Interviewer: The target is a YhcH/YjgK/YiaL family protein from Bifidobacteriaceae: MLWANVSTVDEKDYAKLLEAVRILRGTDWSGKPDKHIDVNESFFAQLLEYNTQPIEDVDFEIHHHRLDIHFIVSGQETIQVSQARPAEKTYLAERDLAFVEPPATFSSVVMHQGDVLIIGMDEPHRTNGLVNGEVSAVRKVVLKMKQ

The starting minibinder is: NREREEKQRRKVALLEELADQLANDKDSYGLTPAEKQDLIARLRTMAAQLKQDGSLLEAAQAVIREARAVLYQ

Predicted structure:
């Protein structure tokens, strides 16, 4: 999640963020059939569609080498993010993905259409959660920075 | 109890939904055709097994976790 200290924040990271927001704002995602979209030299996008479920049924995960930018095209979901560093389970290098033991503390964000959330490297998170106890069909873009 | 049975029903439905999504989508998701068909079959077999045996919730979650990694990562 973008949450920073004034003495340590890297201003170059914010330049990439503004570019990402401009891409998300300026693209019509409603008619795109492709699940993987090469956007430009800095970014690619994954288009996801799913129904929400009780968030306690979803596993917490981390990425070691990427930031993911979540953008809600339609629907709504709860996302939970933690600053704890719980024990990792098996790391899947080809997907830069590890599941982790449930963190002791986390924050919840209710994401609505048009909302953007940046999830940092090694931040435990889980997605796909119900909003107000109700199932929602979600269409979202996960914008990923090319390394 | 009722909460466990509800969780079991939700996991059966999710396993079936994930299998259908993989089967109905032409995208390979980085899998060979054989790997994709194997994952679909494992999802459907686990759904059938879990429907009959609620003790399989953790085994079902492992297959769900694998399918979600393929579909959403």
């Amino acid at each position: 999640m973008l949450w920073a200290n004034v003495s340590t924040v890297d201003e170059k990271d914010y330049a990439k963020l503004l570019e990402a927001v401009r891409i998300l704002r300026g693209t019509d995602w409603s008619g795109k059939p492709d699940k993987h979209i090469d956007v430009n030299e800095s970014f690619f996008a994954q288009l996801l569609e799913y129904n929400t479920q009780p968030i306690e049924d979803v596993d917490f995960e981390i990425h070691h080498h990427r930031l993911d930018i979540h953008f809600i095209v339609s629907g709504q979901e709860t996302i939970q993010v933690s600053q704890a560093r719980p024990a990792e389970k098996t790391y899947l290098a080809e997907r830069d993905l590890a599941f982790v033991e449930p963190p002791a503390t986390f924050s919840s964000v209710v994401m609505h259409q048009g909302d953007v959330l940046i999830i940092g490297m090694d931040e435990p998170h889980r997605t796909n959660g119900l909003v107000n106890g109700e199932v929602s069909a979600v269409r979202k873009v996960v914008l990923k920075m090319k390394q | 109890n009722r909460e466990r049975e509800e969780k079991q029903r939700r996991k059966v439905a999710l396993l079936e939904e994930l299998a259908d999504q993989l089967a109905n989508d032409k995208d390979s998701y980085g899998l060979t055709p054989a790997e994709k068909q194997d994952l679909i079959a494992r999802l459907r077999t686990m759904a059938a097994q879990l429907k009959q045996d609620g003790s399989l919730l953790e085994a079902a979650q492992a297959v769900i976790r694998e399918a979600r990694a393929v579909l959403y990562q």

All structures and outcomes here are computed, and none has been confirmed by experiment.

The first mutant changes the binder's Y to F at position 72, where the ring rests against the target's L48 and Y50. Any predicted binding penalty?

Designer: Yes, a penalty. F72 keeps those contacts, but the binder's R68 loses its hydrogen bond to the target's N128. Removing the hydroxyl may subtly shift this helix.

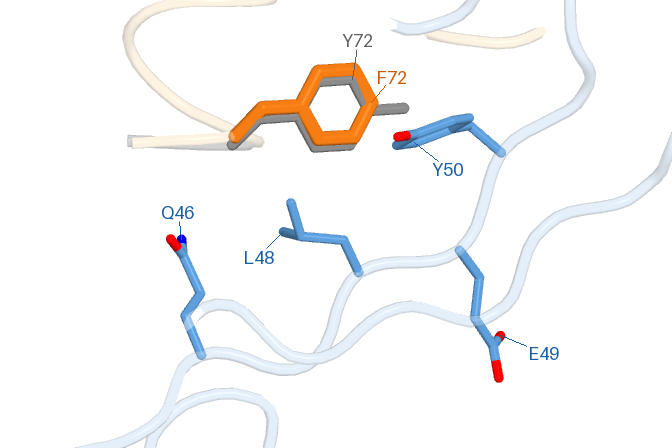
Y to F at position 72 near the target's L48 and Y50, with the old side chain gray, the new one orange and target residues blue. Here and below, any dashes link polar atoms that lie close in one sampled model; the text goes by what most predictions agree on, which may be fewer bonds.

Interviewer: Y to F at position 29, in a binder loop whose backbone hydrogen-bonds to the target's R95. Worth pursuing?

Designer: Not for binding; the prediction is about the same. The backbone bond survives, as it needs no side-chain hydroxyl.

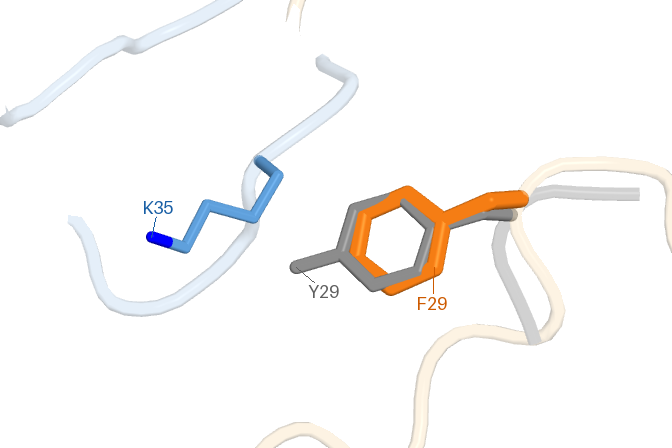
Y to F at position 29, with the target's K35.

Interviewer: R68, in the binder's third helix, hydrogen-bonds to the target's N128. Briefly: R to L at position 68 and binding?

Designer: Impairs it, in the prediction. The binder's placement becomes uncertain. Leucine may lack the reach or hydrogen-bond donor that this spot favors.

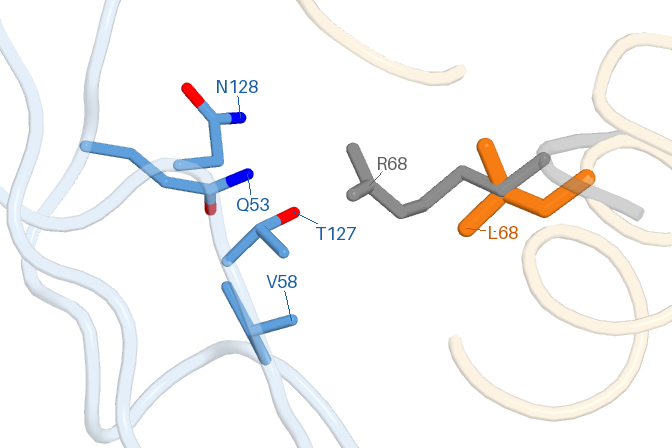
R to L at position 68, with the target's V58 and N128.

Interviewer: R to N at position 10, plus Y to F at position 72. R10, in the first helix, lies against the target's P54 and forms a salt bridge with its D57; Y72 touches its L48 and Y50. Any penalty?

Designer: A large predicted one, with no reliable placement. F72 alone costs less, so losing arginine's charge and length probably adds to the damage.

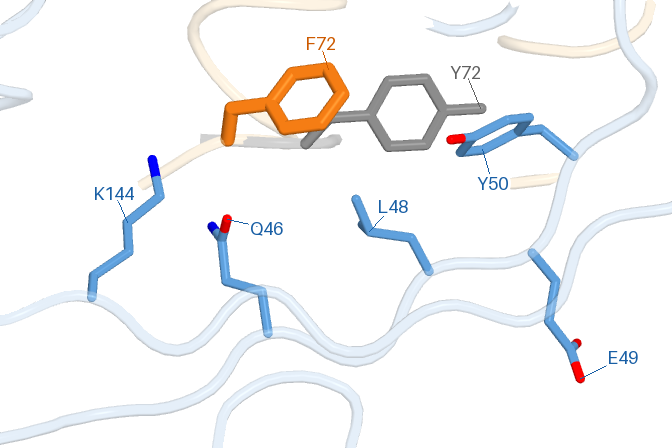
Y to F at position 72, with the target's L48 and Y50.

Interviewer: Q to S at position 61, where the binder's third helix hydrogen-bonds to the target's D59. Is that worth pursuing?

Designer: No, it is predicted to bind worse. Serine makes no lasting target contact and is probably too short to reach the carboxylate.

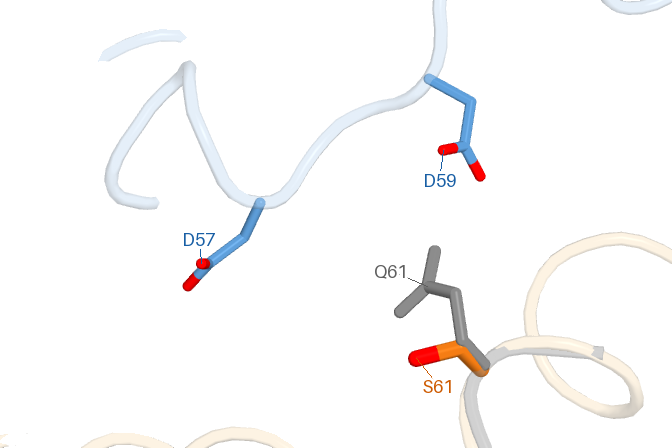
Q to S at position 61, with the target's D57 and D59.

Interviewer: K to R at position 7, which grazes the target's D57, with Y to Q at position 72, beside its L48 and Y50. What happens to binding?

Designer: It is predicted to suffer badly, and the binder has no dependable position. I suspect the lost ring, but the two changes aren't separated.

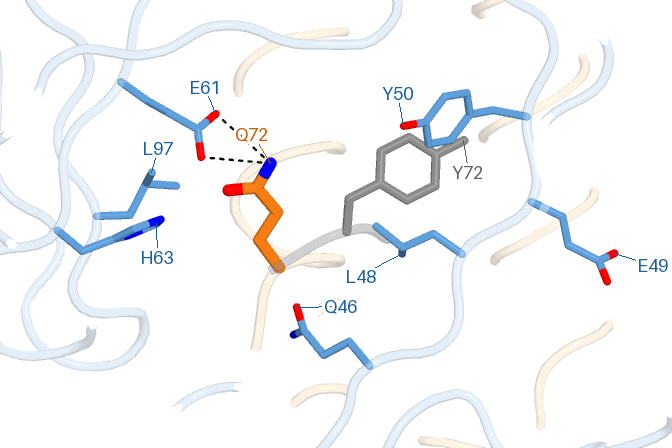
Y to Q at position 72, with the target's L48 and Y50.

Interviewer: Any penalty from Y to K at position 72 alone, replacing the ring on the target's L48 and Y50?

Designer: Yes, a large predicted penalty, again with uncertain placement. A flexible, charged side chain probably cannot cover that hydrophobic strand surface as a ring does.

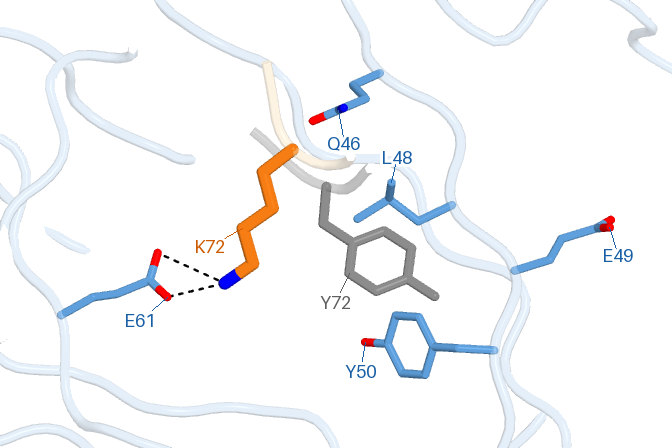
Y to K at position 72, with the target's L48 and Y50.

Interviewer: The binder's terminal Q73 hydrogen-bonds to the target's E61 and R66 and touches its R95 and L97. Is Q to S at position 73 worth pursuing?

Designer: Not for binding, which is predicted to hold steady. Serine gives up those contacts, while its backbone bonds to the target's Q46. The long side chain seems dispensable.

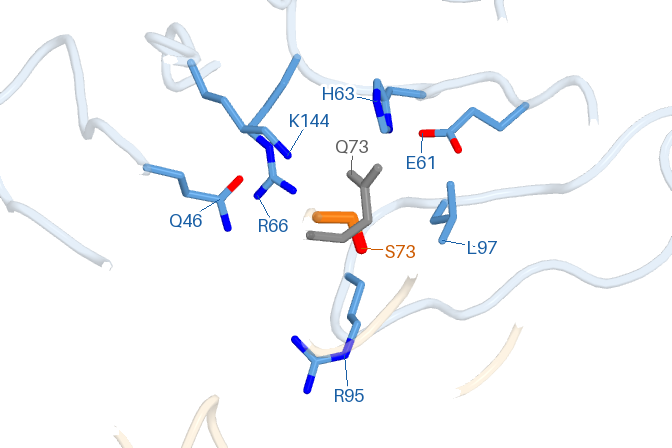
Q to S at position 73, with the target's Q46, E61 and L97.

Interviewer: Briefly: R to W at position 68, replacing the arginine bonded to the target's N128?

Designer: Improves predicted binding, so this becomes the parent. Tryptophan nestles against the target's V58, F99 and N128 and hydrogen-bonds to its E61. A broad ring with an NH donor likely suits this partly greasy, partly polar site, where leucine offers less surface and no donor.

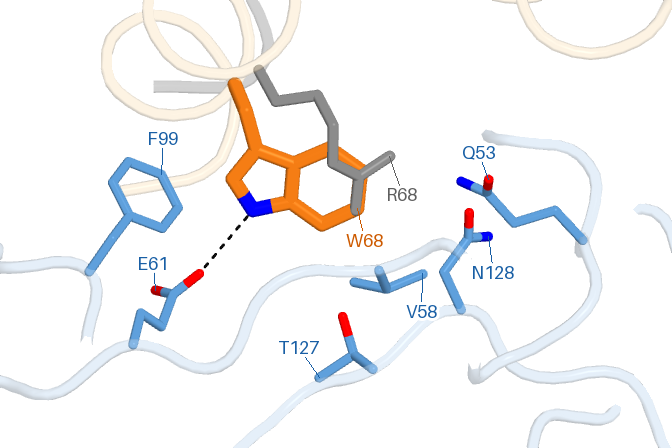
R to W at position 68, with the target's V58, E61, F99 and N128.

Interviewer: On that parent, Y to F at position 72, still facing the target's L48 and Y50. Any penalty?

Designer: None; it's a predicted bonus, and F72 is carried forward. The ring keeps its partners, while the binder's D27 and Q73 gain hydrogen bonds to the target's H36 and E61. This change hurts alongside R68, so W68 may seat the helix differently, though the ring's own contacts don't explain the reversal.

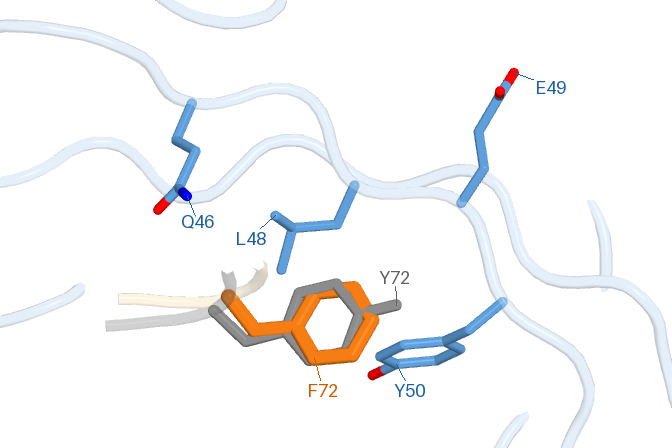
Y to F at position 72, with the target's L48, E49 and Y50.

Interviewer: L to V at position 31, a loop residue brushing the target's R95, with F to K at position 72, on its L48 and Y50. Worth pursuing?

Designer: No, predicted binding is far worse. V31 stays marginal. K72 forms a salt bridge with the target's E61 and backbone bonds to its Q46 and K144, but abandons the hydrophobic patch. Given the earlier lysine mutant, that loss is the likelier cause.

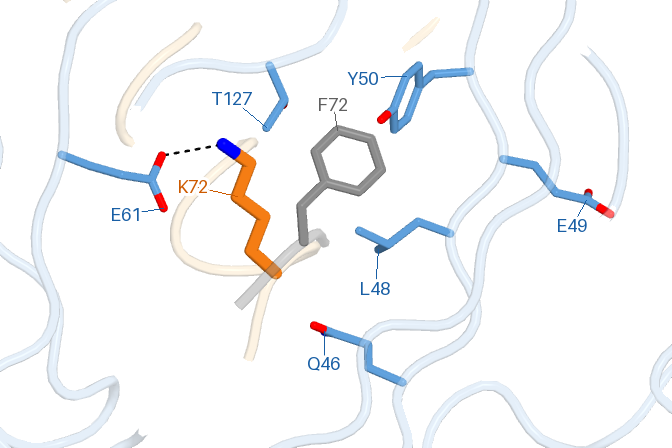
F to K at position 72, with the target's L48, Y50 and E61.

Interviewer: R to L at position 10, where arginine meets the target's P54 and D57. What does that do to binding?

Designer: Impairs it severely, by prediction. Leucine touches the target's V135 instead. The binder's K11 takes over a salt bridge to the target's D57, apparently without compensating, so arginine's combination of packing and charge seems to matter.

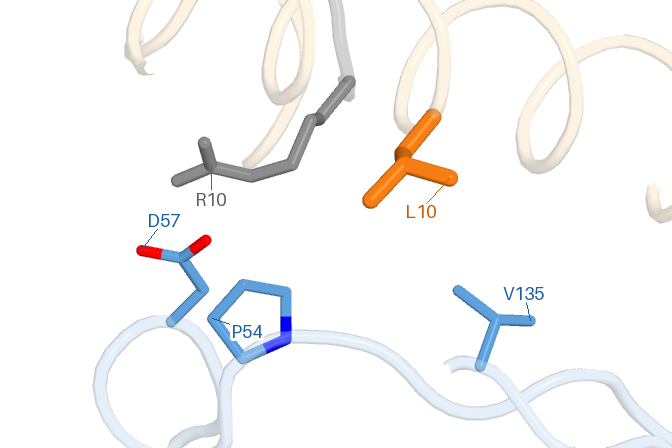
R to L at position 10, with the target's P54, D57 and V135.

Interviewer: E to V at position 17 and L to Y at position 71. E17 hydrogen-bonds to the target's N51, and L71's backbone to its Q46. Any penalty?

Designer: Yes, a large one is predicted. V17 has no stable partner. Y71 reaches the target's L48 and the backbone of its E49, while the binder's Q73 loses several contacts. The bulkier ring may displace the tail, but either change could be responsible.

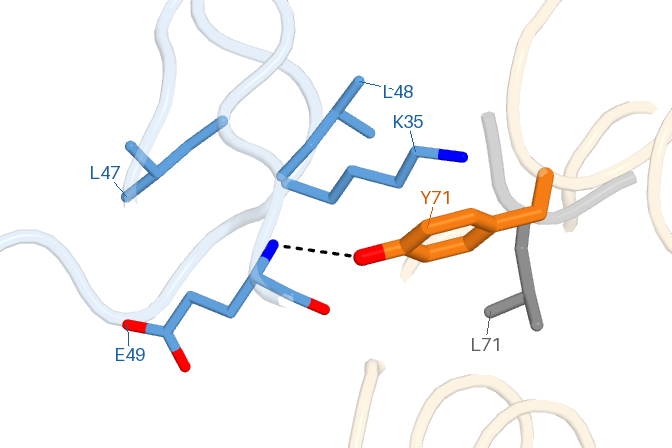
L to Y at position 71, with the target's L48 and E49.

Interviewer: D to S at position 25, with Q to S at position 73. D25 leans on the target's K35; Q73 contacts its E61, H63, R66, L97 and K144. Worth pursuing?

Designer: Yes, it is predicted to bind better and becomes the parent. S25 has no persistent contact, but the binder's D27 and Y29 now engage the target's K35. S73 retains the target's E61 and L97 and bonds to its Q46 through the backbone. The loop may settle better, but S73 alone was neutral only on an earlier parent, so neither change gets sole credit.

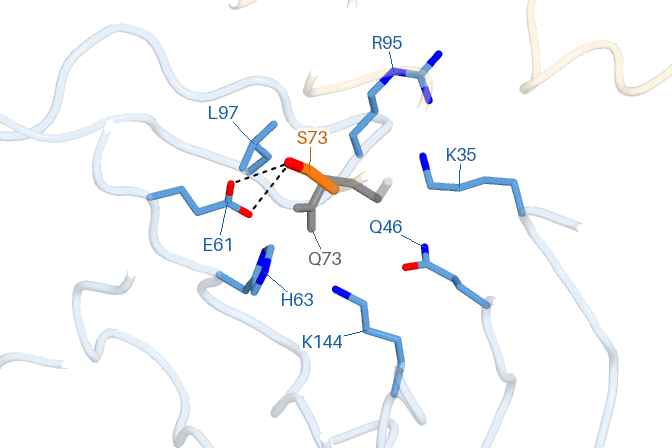
Q to S at position 73, with the target's Q46, E61 and L97.

Interviewer: Y29 now lies against the target's K35, its backbone still bonded to the target's R95. Briefly: Y to F at position 29?

Designer: No appreciable predicted effect. Both contacts remain, and neither appears to need the hydroxyl.

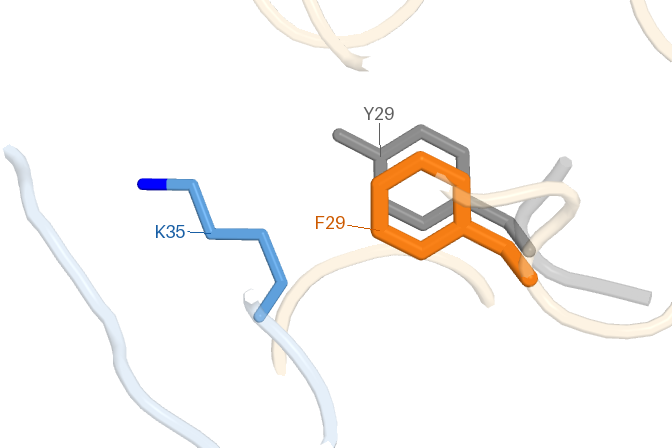
Y to F at position 29, with the target's K35.

Interviewer: Any penalty from E to Q at position 17, now only skimming the target's N51?

Designer: None predicted, and no bonus either. Glutamine is just as peripheral, so the charge seems to contribute little.

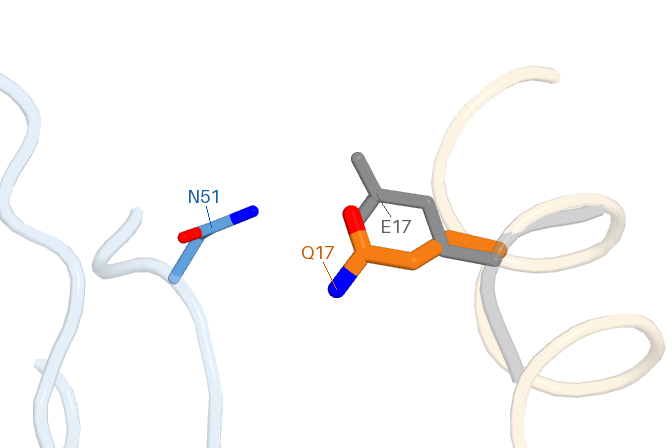
E to Q at position 17, with the target's N51.

Interviewer: Is L to M at position 31, at the fringe of the target's R95, worth pursuing?

Designer: Not for binding; the prediction hardly moves. Methionine makes the same glancing contact, probably too slight to matter.

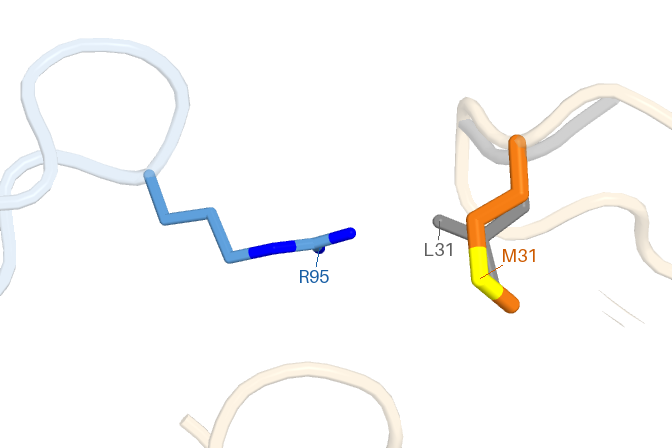
L to M at position 31, with the target's R95.

Interviewer: E to Q at position 17 together with Y to F at position 29, the first near the target's N51, the second on its K35 and R95. And binding?

Designer: Impaired, in the prediction, although each is neutral alone. F29 keeps its backbone bond but slips off the target's K35, and the binder's A69 loses its bond to that lysine too. Small shifts may add up.

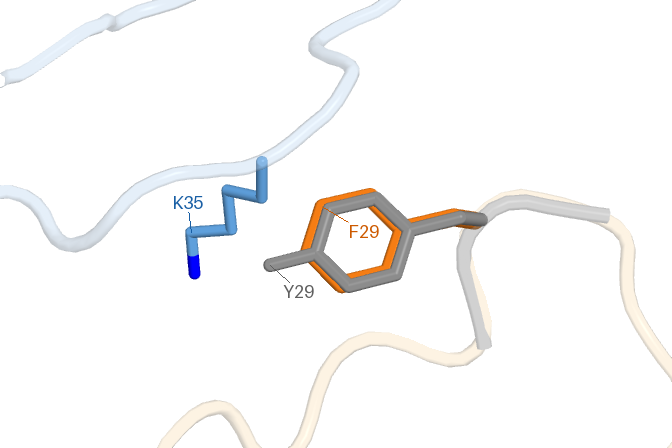
Y to F at position 29, with the target's K35.

Interviewer: Which design is best overall?

Designer: The parent carrying S25, W68, F72 and S73. It is predicted to bind far better than the start, with a confidently modelled interface: NREREEKQRRKVALLEELADQLANSKDSYGLTPAEKQDLIARLRTMAAQLKQDGSLLEAAQAVIREAWAVLFS

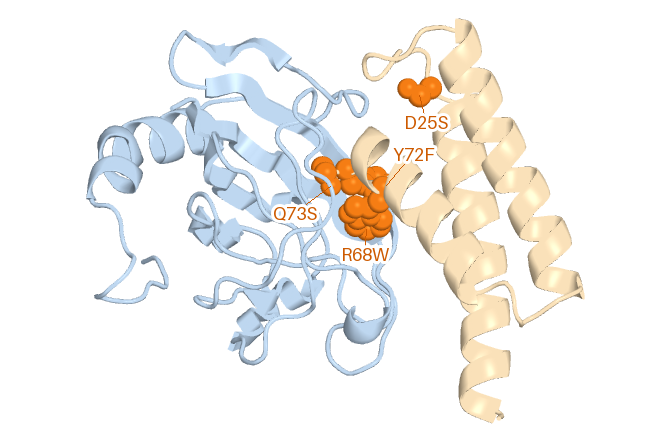
The final complex, with the target pale blue, the binder pale orange and side chains that differ from the start as orange spheres.

Interviewer: What does this target want from a binder?

Designer: The predictions favor aromatic rings on the third helix: tryptophan at 68, ending up against the target's Y50 and N128, and, alongside it, phenylalanine at 72 on the target's L48 and Y50. They favor arginine at 10 for the target's P54 and D57, and a polar side chain at 61 long enough to reach its D59, which the binder's R65 also pairs with.

Position 73 can be small, and positions 17, 29 and 31 tolerate conservative changes singly. The predictions argue against lysine at 72, leucine at 68, giving up arginine at 10, and assuming that a change behaves the same way in every combination.